# Minibinder variants against a putative actinomycete methyltransferase

The binder covers an exposed β-strand and a neighbouring helix on its target, a putative methyltransferase from Actinomycetes. In the starting design, the binder's first strand pairs with the target strand through backbone hydrogen bonds, while its first helix rests against the target helix. All structures and binding effects described here are computed, not measured.

Target sequence: MTYDPHGLFTGAAPFYARHRPGYPAALFTTVSERFDLDGTQQVLDLGCGTGQIALRLAPLVAHVHAVDPDTQMLHEGAKLATAAGIDNISWREGDSYHLDALDLPALDLVTMGASFHWTDRASLLADLDHRLTAAGAVVLASGGPPATATAPPWNDIVTEVRTAHLGAARRAGTSTYTHPRLTHTEVLATSAFSDIDVTTWHWDLDRDIDSVIGLQFSFSYSAPGQFSDESARAAFADDLRAALVEKFGADAVLTEHLTTELIIATRPNGGS

Starting binder: SRRRRRAYTLRAFREDGKVIINLFDAMTGELKKKVILHGVTVLEGVRIFFRLKEEINREGYREFVRRMPPILEI

Folding the sequences together gives this model.
């Protein structure tokens, strides 16, 4: 997650933690079995957000270094760890450009959940080659609708209500995302981590009306901080609820179709 | 709530001067398809790997496995 100096994600972290799709349990089973996780490993979770990866790996490893530039996300992750009785995660403000400042030990895994595309990928992989043990790995997780998926059933309604409350322009921070010339697997293939496994899961997530509304507050362009005050946010939530109930019924089950991708990249001859 | 999983793994590696791309059923570990690439650079092999991944995701795992021969040499 790129640092947001204007506070566009203000108040989003609890909604992010509760309503953003996590990763399927099978992803963590796959990682655990692939690397024989036995409580001895050192893990860096880079771009950790609210800890969707860090919290799930922590019980399986010695320590997770959870790093994110967004202190609101780190605070929410730390709260979740405390509530779960997890005490082996360090929550650190930082980014991929300044790993030296973190004084990291030798690492067995580096995980990135939807964060690799924000990095200088080739430079980061060269740096990680100096930090990962011989059998260590780069582990990328991502998710979202399938490439061919239609918009979720609530899309038009949400867009209409958001536009009425916040205007047509999406305010998503000032960073310009340039589409990279090379895919993640192309960049990995030209790095030290050129032995590549890609695992894909296709799954459905059922949401009720409350979850569709809560999900909207997890996005930068409709986070609670985008509203002038709590009364304005609540008015948006009320309008959205009324529109969704009118279209779908109060007890609707709205299905979101999702794909999760796991990329595991190791050094040739170092992964056995 | 979470429902139904379909999962596959594509693994690319070098063997005897060739690039091998294996498709596994991720639930069972069973090798379903093998693609053997002759005379390709590393980058060319990865681009073919990516196209296979796009095709499986677009067509669907079951349909892809049904349509493709168990071994494909290029």
């Amino acid at each position: 997650m790129t640092y947001d100096p204007h506070g566009l994600f203000t108040g989003a972290a609890p909604f992010y933690a509760r309503h953003r799709p996590g990763y399927p349990a099978a992803l963590f089973t796959t990682v655990s079995e692939r690397f024989d996780l036995d409580g001895t490993q050192q893990v860096l979770d880079l771009g950790c957000g609210t800890g969707q990866i860090a919290l799930r790996l922590a019980p399986l490893v010695a320590h997770v270094h959870a790093v994110d530039p967004d202190t609101q996300m780190l605070h929410e992750g730390a709260k979740l760890a405390t509530a779960a009785g997890i005490d082996n995660i360090s929550w650190r403000e930082g980014d991929s450009y300044h790993l030296d400042a973190l004084d990291l030990p030798a690492l067995d895994l580096v995980t990135m959940g939807a964060s690799f595309h924000w990095t200088d990928r080739a430079s980061l992989l060269a740096d990680l080659d100096h930090r990962l043990t011989a059998a260590g790995a780069v582990v990328l997780a991502s998710g979202g609708p399938p490439a061919t998926a239609t918009a979720p059933p609530w899309n038009d309604i949400v867009t209409e209500v958001r536009t009425a409350h916040l205007g047509a322009a999406r305010r998503a921070g000032t960073s310009t995302y340039t589409h990279p010339r090379l895919t993640h697997t192309e960049v990995l293939a030209t790095s030290a981590f050129s032995d590549i496994d890609v695992t894909t899961w296709h799954w459905d997530l059922d949401r009720d009306i409350d979850s569709v509304i809560g999900l909207q507050f997890s996005f930068s362009y409709s986070a609670p901080g985008q509203f002038s005050d709590e009364s304005a946010r609540a008015a948006f939530a009320d309008d959205l609820r009324a529109a969704l109930v009118e279209k779908f019924g109060a007890d609707a089950v709205l299905t979101e179709h999702l794909t999760t991708e796991l990329i595991i990249a190791t050094r040739p001859n170092g992964g056995s | 709530s979470r429902r139904r999983r379909r999962a596959y793994t594509l693994r690319a590696f070098r063997e005897d001067g060739k690039v091998i791309i294996n498709l596994f059923d991720a639930m069972t570990g069973e090798l379903k398809k093998k693609v053997i690439l002759h005379g390709v650079t590393v980058l060319e092999g990865v681009r073919i790997f990516f196209r296979l991944k796009e095709e499986i995701n677009r067509e669907g795992y079951r349909e892809f496995v049904r349509r493709m021969p168990p071994i494909l040499e290029i």

Each variant is built on the running best, initially the starting design, and ranked against it.

## 1. p.Phe49Met

With p.Phe49Met, the design ranks far better and becomes the running best. In the binder's helix, Phe49 rests against target Val198, whereas methionine only grazes Val198 and Ile196. Binder Leu43 also gains contact with target Thr190. A flexible side chain may help the helix settle, though these small differences do not account for so large a gain.

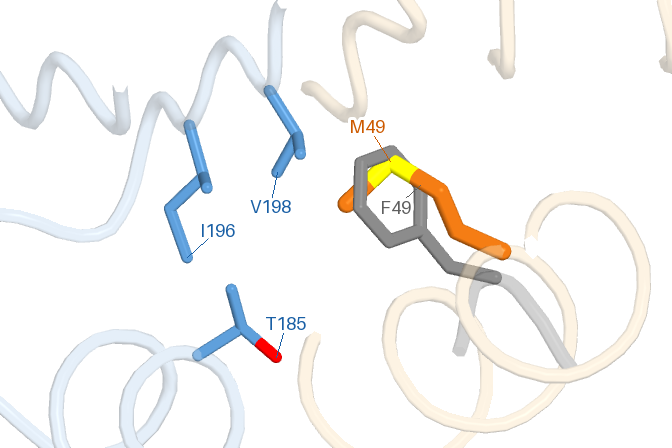
The p.Phe49Met site, with the old side chain in gray, the new one in orange, and target Thr185, Ile196 and Val198 in blue. Each close-up shows one of several predicted models, with close polar atoms joined by dashes; the text counts only contacts that most of the models share.

## 2. p.Arg14Gln

The change p.Arg14Gln leaves the ranking about level and is not kept. Both side chains at this strand position only brush target Asp195, which suggests that the positive charge contributes little.

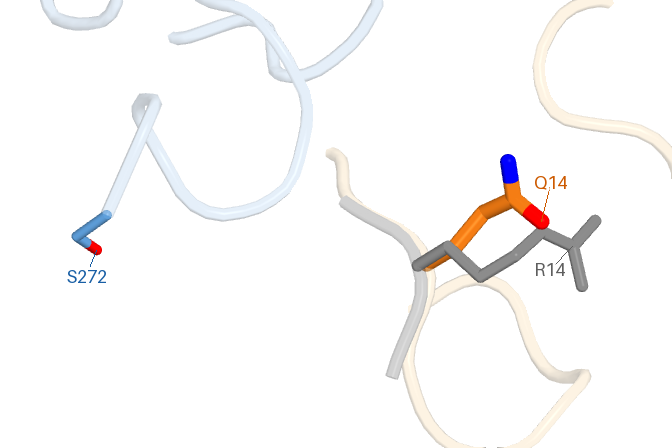
The p.Arg14Gln site, shown with target Ser272.

## 3. p.Arg6Glu

The p.Arg6Glu variant ranks better and is carried forward. This strand position keeps its backbone hydrogen bond to target His202, and binder Arg3 gains a salt bridge to target Asp206. Removing one positive charge from a run of arginines may reduce repulsion and help the others find partners.

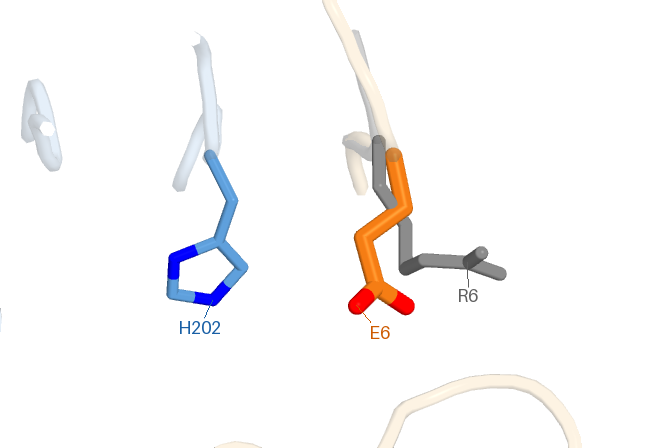
The p.Arg6Glu change beside target His202.

## 4. p.Ala7Leu

Introducing p.Ala7Leu makes the design rank far worse, so alanine stays. Either residue contacts target Trp201 from the binder's strand, so the contacts alone do not explain the drop. There may be room for only a small side chain beside the indole ring.

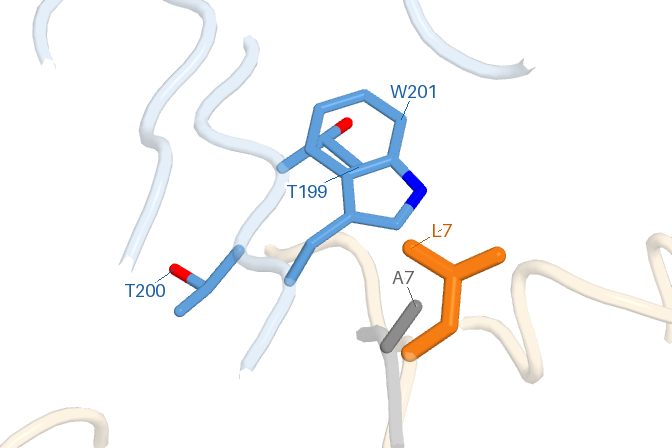
The p.Ala7Leu change with target Thr199, Thr200 and Trp201.

## 5. p.Ala12Gly

With p.Ala12Gly, the ranking is essentially unchanged, and the running best stands. The strand's backbone hydrogen bond to target Ile196 persists, as it needs no side chain. Elsewhere, binder Arg2 and Met49 settle against target Leu205 and Ile196 respectively, while binder Leu43 loses target Ala189.

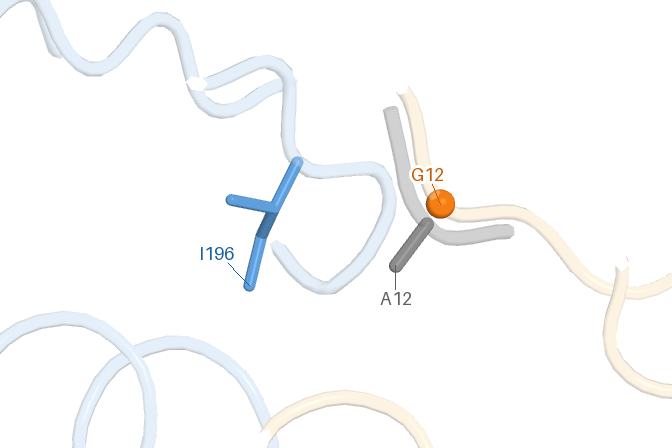
The p.Ala12Gly site next to target Ile196.

## 6. p.Arg2His + p.Leu43Arg

Together, p.Arg2His + p.Leu43Arg rank worse, and neither is kept. In the strand, His2 loses arginine's hydrogen bond to the target Pro21 backbone, retains target Trp203 and adds Leu205. In the helix, Arg43 trades target Glu186 and Ala189 for Leu182 while keeping Thr190, and binder Val42 also loses Ala189. A long, charged side chain may fit this patch poorly, but neither change is tested alone.

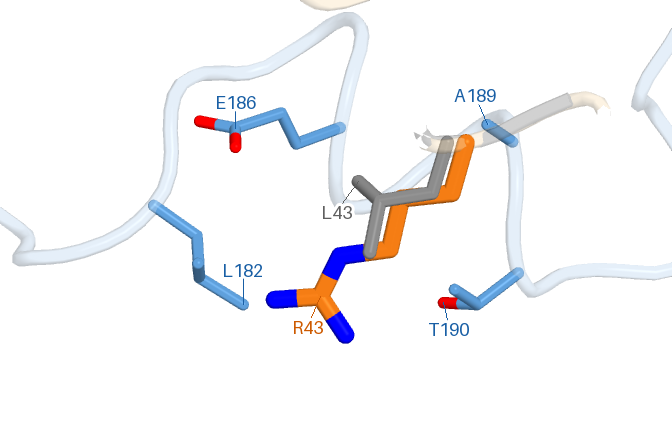
The p.Leu43Arg change with target Leu182, Glu186, Ala189 and Thr190.

## 7. p.Ala12Val

The p.Ala12Val variant ranks about the same as the running best and is set aside. The backbone bond to target Ile196 remains, so a branched side chain appears acceptable. Binder Met49 gains packing against target Thr185 and Val198, while binder Asn57 loses a hydrogen bond to target His202.

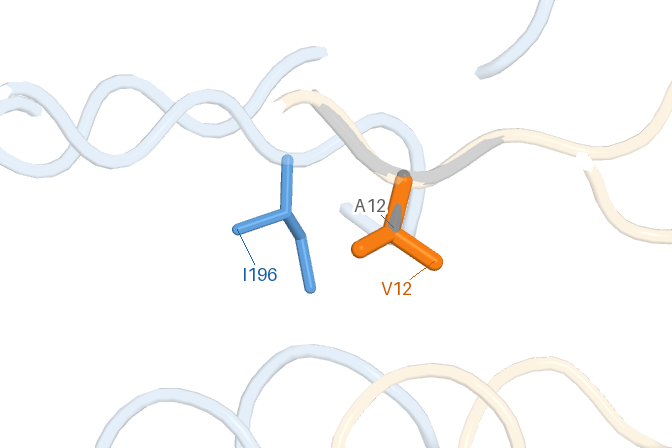
The p.Ala12Val change beside target Ile196.

## 8. p.Arg2Val

Little happens to the ranking with p.Arg2Val, and arginine is retained. Valine gives up the hydrogen bond to the target Pro21 backbone but still lies against target Trp203. That hydrogen bond therefore seems dispensable.

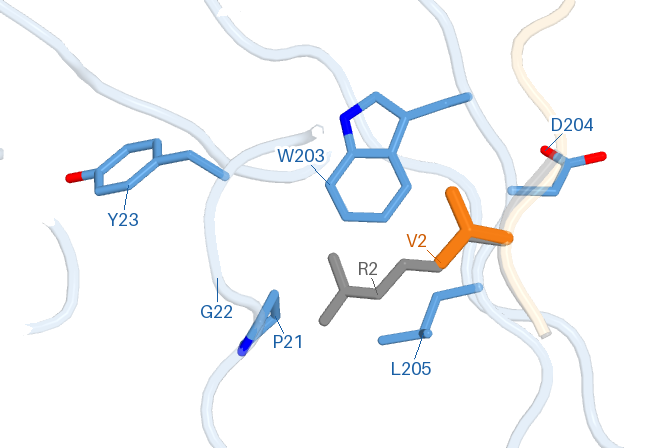
The p.Arg2Val site with target residues including Pro21, Trp203 and Leu205.

## 9. p.Arg4Ile + p.Ala12Thr

The pair p.Arg4Ile + p.Ala12Thr ranks better, and both changes enter the running best. Where Arg4 contacts target Trp201, Ile4 reaches both Trp201 and Trp203. Farther along the strand, Thr12 keeps the backbone bond to target Ile196. Binder Arg2 gains target Leu205, binder Met49 gains target Thr185 and Val198, and binder Asn57 loses its bond to target His202.

A nonpolar side chain plausibly suits the two tryptophans. Neither change is isolated, however, so the gain belongs to the pair.

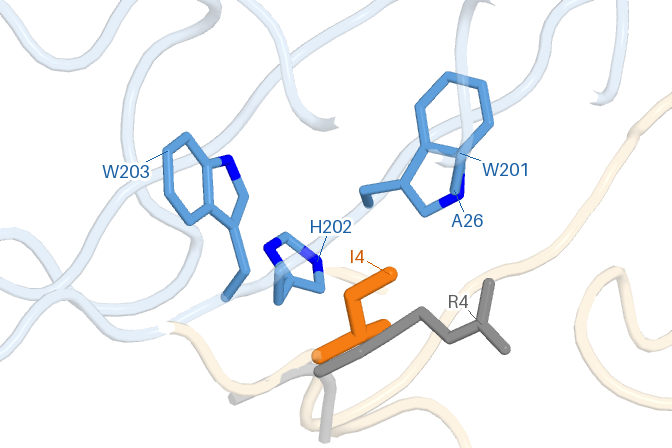
The p.Arg4Ile change with target Ala26, Trp201, His202 and Trp203.

## 10. p.Thr12Ile

The design ranks about level after p.Thr12Ile, so threonine stays. Isoleucine adds side-chain contact with target Ile196 to the existing backbone bond, but binder Met49 loses its packing against target Thr185 and Val198. These effects may offset each other.

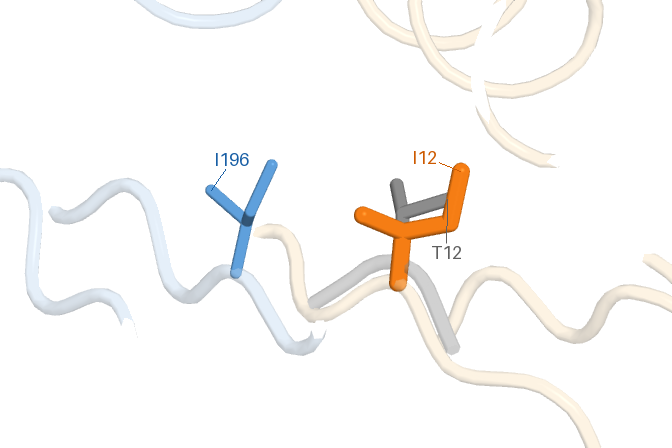
The p.Thr12Ile change next to target Ile196.

## 11. p.Glu6His

The p.Glu6His variant roughly ties with the running best and is not adopted. Histidine keeps the backbone bond to target His202 but lacks glutamate's packing against it. The earlier gain at this position may thus reflect the removal of arginine more than the addition of a negative charge.

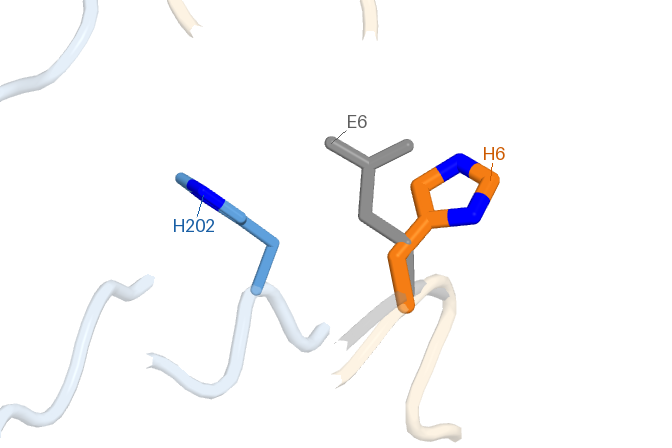
The p.Glu6His site with target His202.

## 12. p.Arg2Lys

No clear difference in rank follows p.Arg2Lys, which is not carried forward. Lysine preserves the contacts with target Trp203 and Leu205, presumably through its hydrocarbon stem. The hydrogen bond to target Pro21 again disappears without evident cost.

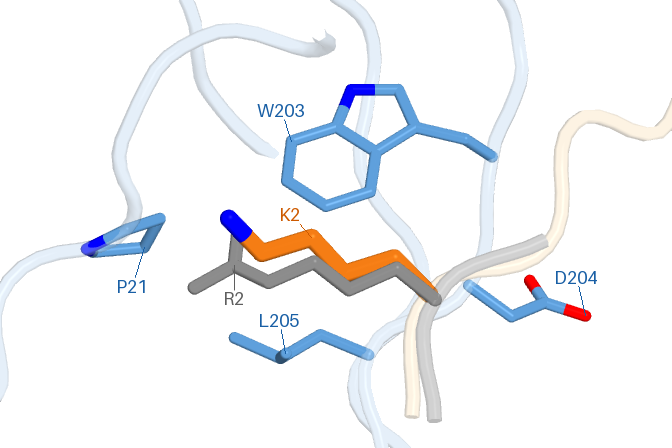
The p.Arg2Lys change with target Pro21, Trp203, Asp204 and Leu205.

## 13. p.Met49Tyr

With p.Met49Tyr, the design ranks much as before, and methionine remains. Tyrosine keeps contact with target Val198 and loses Thr185. An aromatic ring is evidently tolerated in this background, so bulk alone is unlikely to explain phenylalanine's poorer showing.

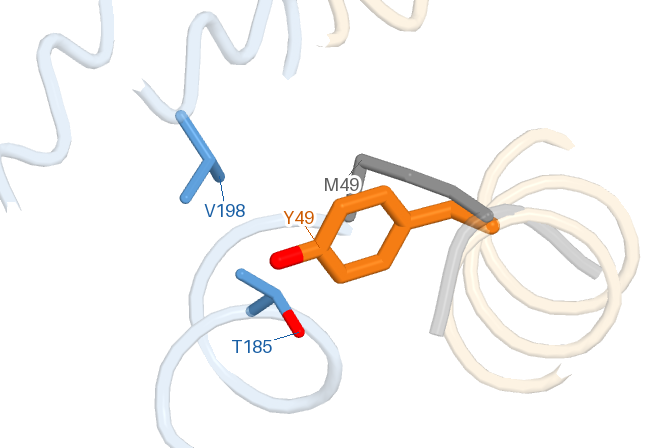
The p.Met49Tyr change beside target Thr185 and Val198.

## 14. p.Leu10Trp + p.Leu43Tyr

The combination p.Leu10Trp + p.Leu43Tyr ranks far worse and is dropped. The binder shifts, and its strand slips out of register: position 10 bonds to the backbone of target Thr200 instead of Val198, which now pairs with binder Thr12. Binder Ile4 and Ala7 lose target Trp201, and binder Arg3 loses its salt bridge to target Asp204. In the helix, Tyr43 contacts target Leu182 in place of Glu186, Ala189 and Thr190.

One or both rings may be too large for the original arrangement, but their effects cannot be separated.

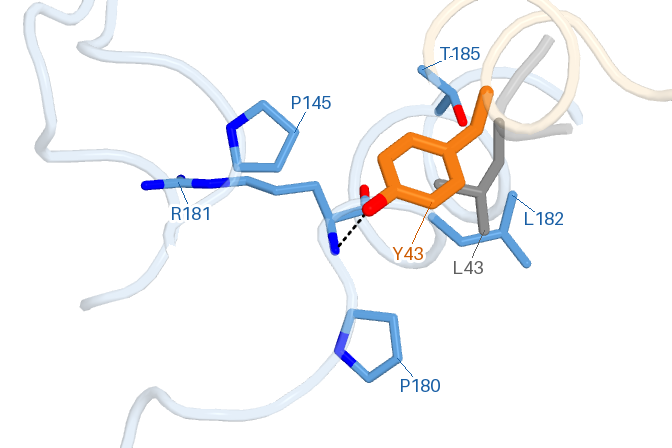
The p.Leu43Tyr change, with the old binder overlaid on the new pose, near target Pro145, Pro180, Arg181, Leu182 and Thr185.

## 15. p.Arg2Pro + p.Thr12Ile

The ranking hardly moves with p.Arg2Pro + p.Thr12Ile, and neither change is kept. Pro2 retains target Trp203 but loses Pro21 and Leu205, and binder Ser1 loses its backbone bond to target Asp206. Ile12 again adds contact with target Ile196 as binder Met49 loses target Thr185 and Val198. Proline usually disrupts strands, but may be tolerated this close to the chain's end.

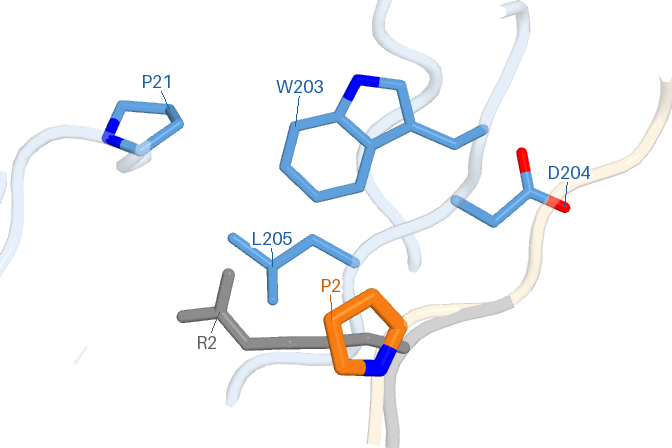
The p.Arg2Pro change with target Pro21, Trp203, Asp204 and Leu205.

## The final design

The overall best is variant 9, which carries p.Arg4Ile + p.Arg6Glu + p.Ala12Thr + p.Phe49Met. It ranks far better than the start, and its interface is predicted with confidence.

Final binder: SRRIREAYTLRTFREDGKVIINLFDAMTGELKKKVILHGVTVLEGVRIMFRLKEEINREGYREFVRRMPPILEI

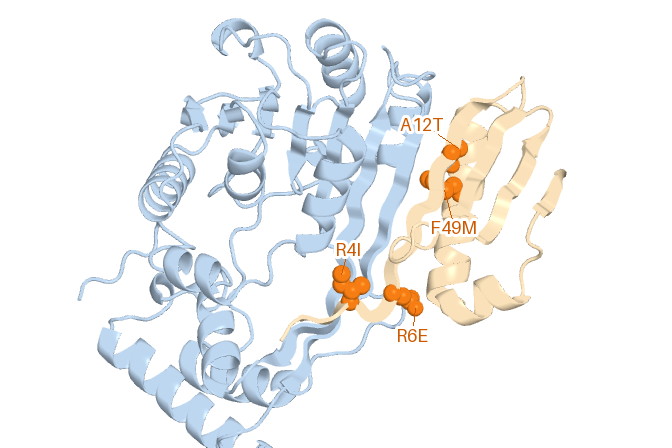
The final complex, with the target in pale blue, the binder in pale orange, and side chains that differ from the start as orange spheres.

## What this target wants from a binder

The predictions favor a strand paired in register along target Ile196 to Asp206. In the best design, nonpolar Ile4 and small Ala7 cover the target's tryptophan patch, while binder Arg3, Arg5 and Arg11 form salt bridges with target aspartates. Binder position 6 favors glutamate over arginine, with histidine doing about as well. Positions 2 and 12 accept varied side chains.

On the binder's helix, nonpolar Val42, Leu43 and Val46 cover the target helix around Ala189, and binder Arg47 and Lys53 pair with target Glu186 and Glu261 respectively. Methionine or tyrosine suits binder position 49, facing target Val198.

The predictions disfavor phenylalanine at binder position 49 and leucine at position 7. They also support keeping leucine at positions 10 and 43 over the larger residues tried there, although that evidence comes only from paired changes.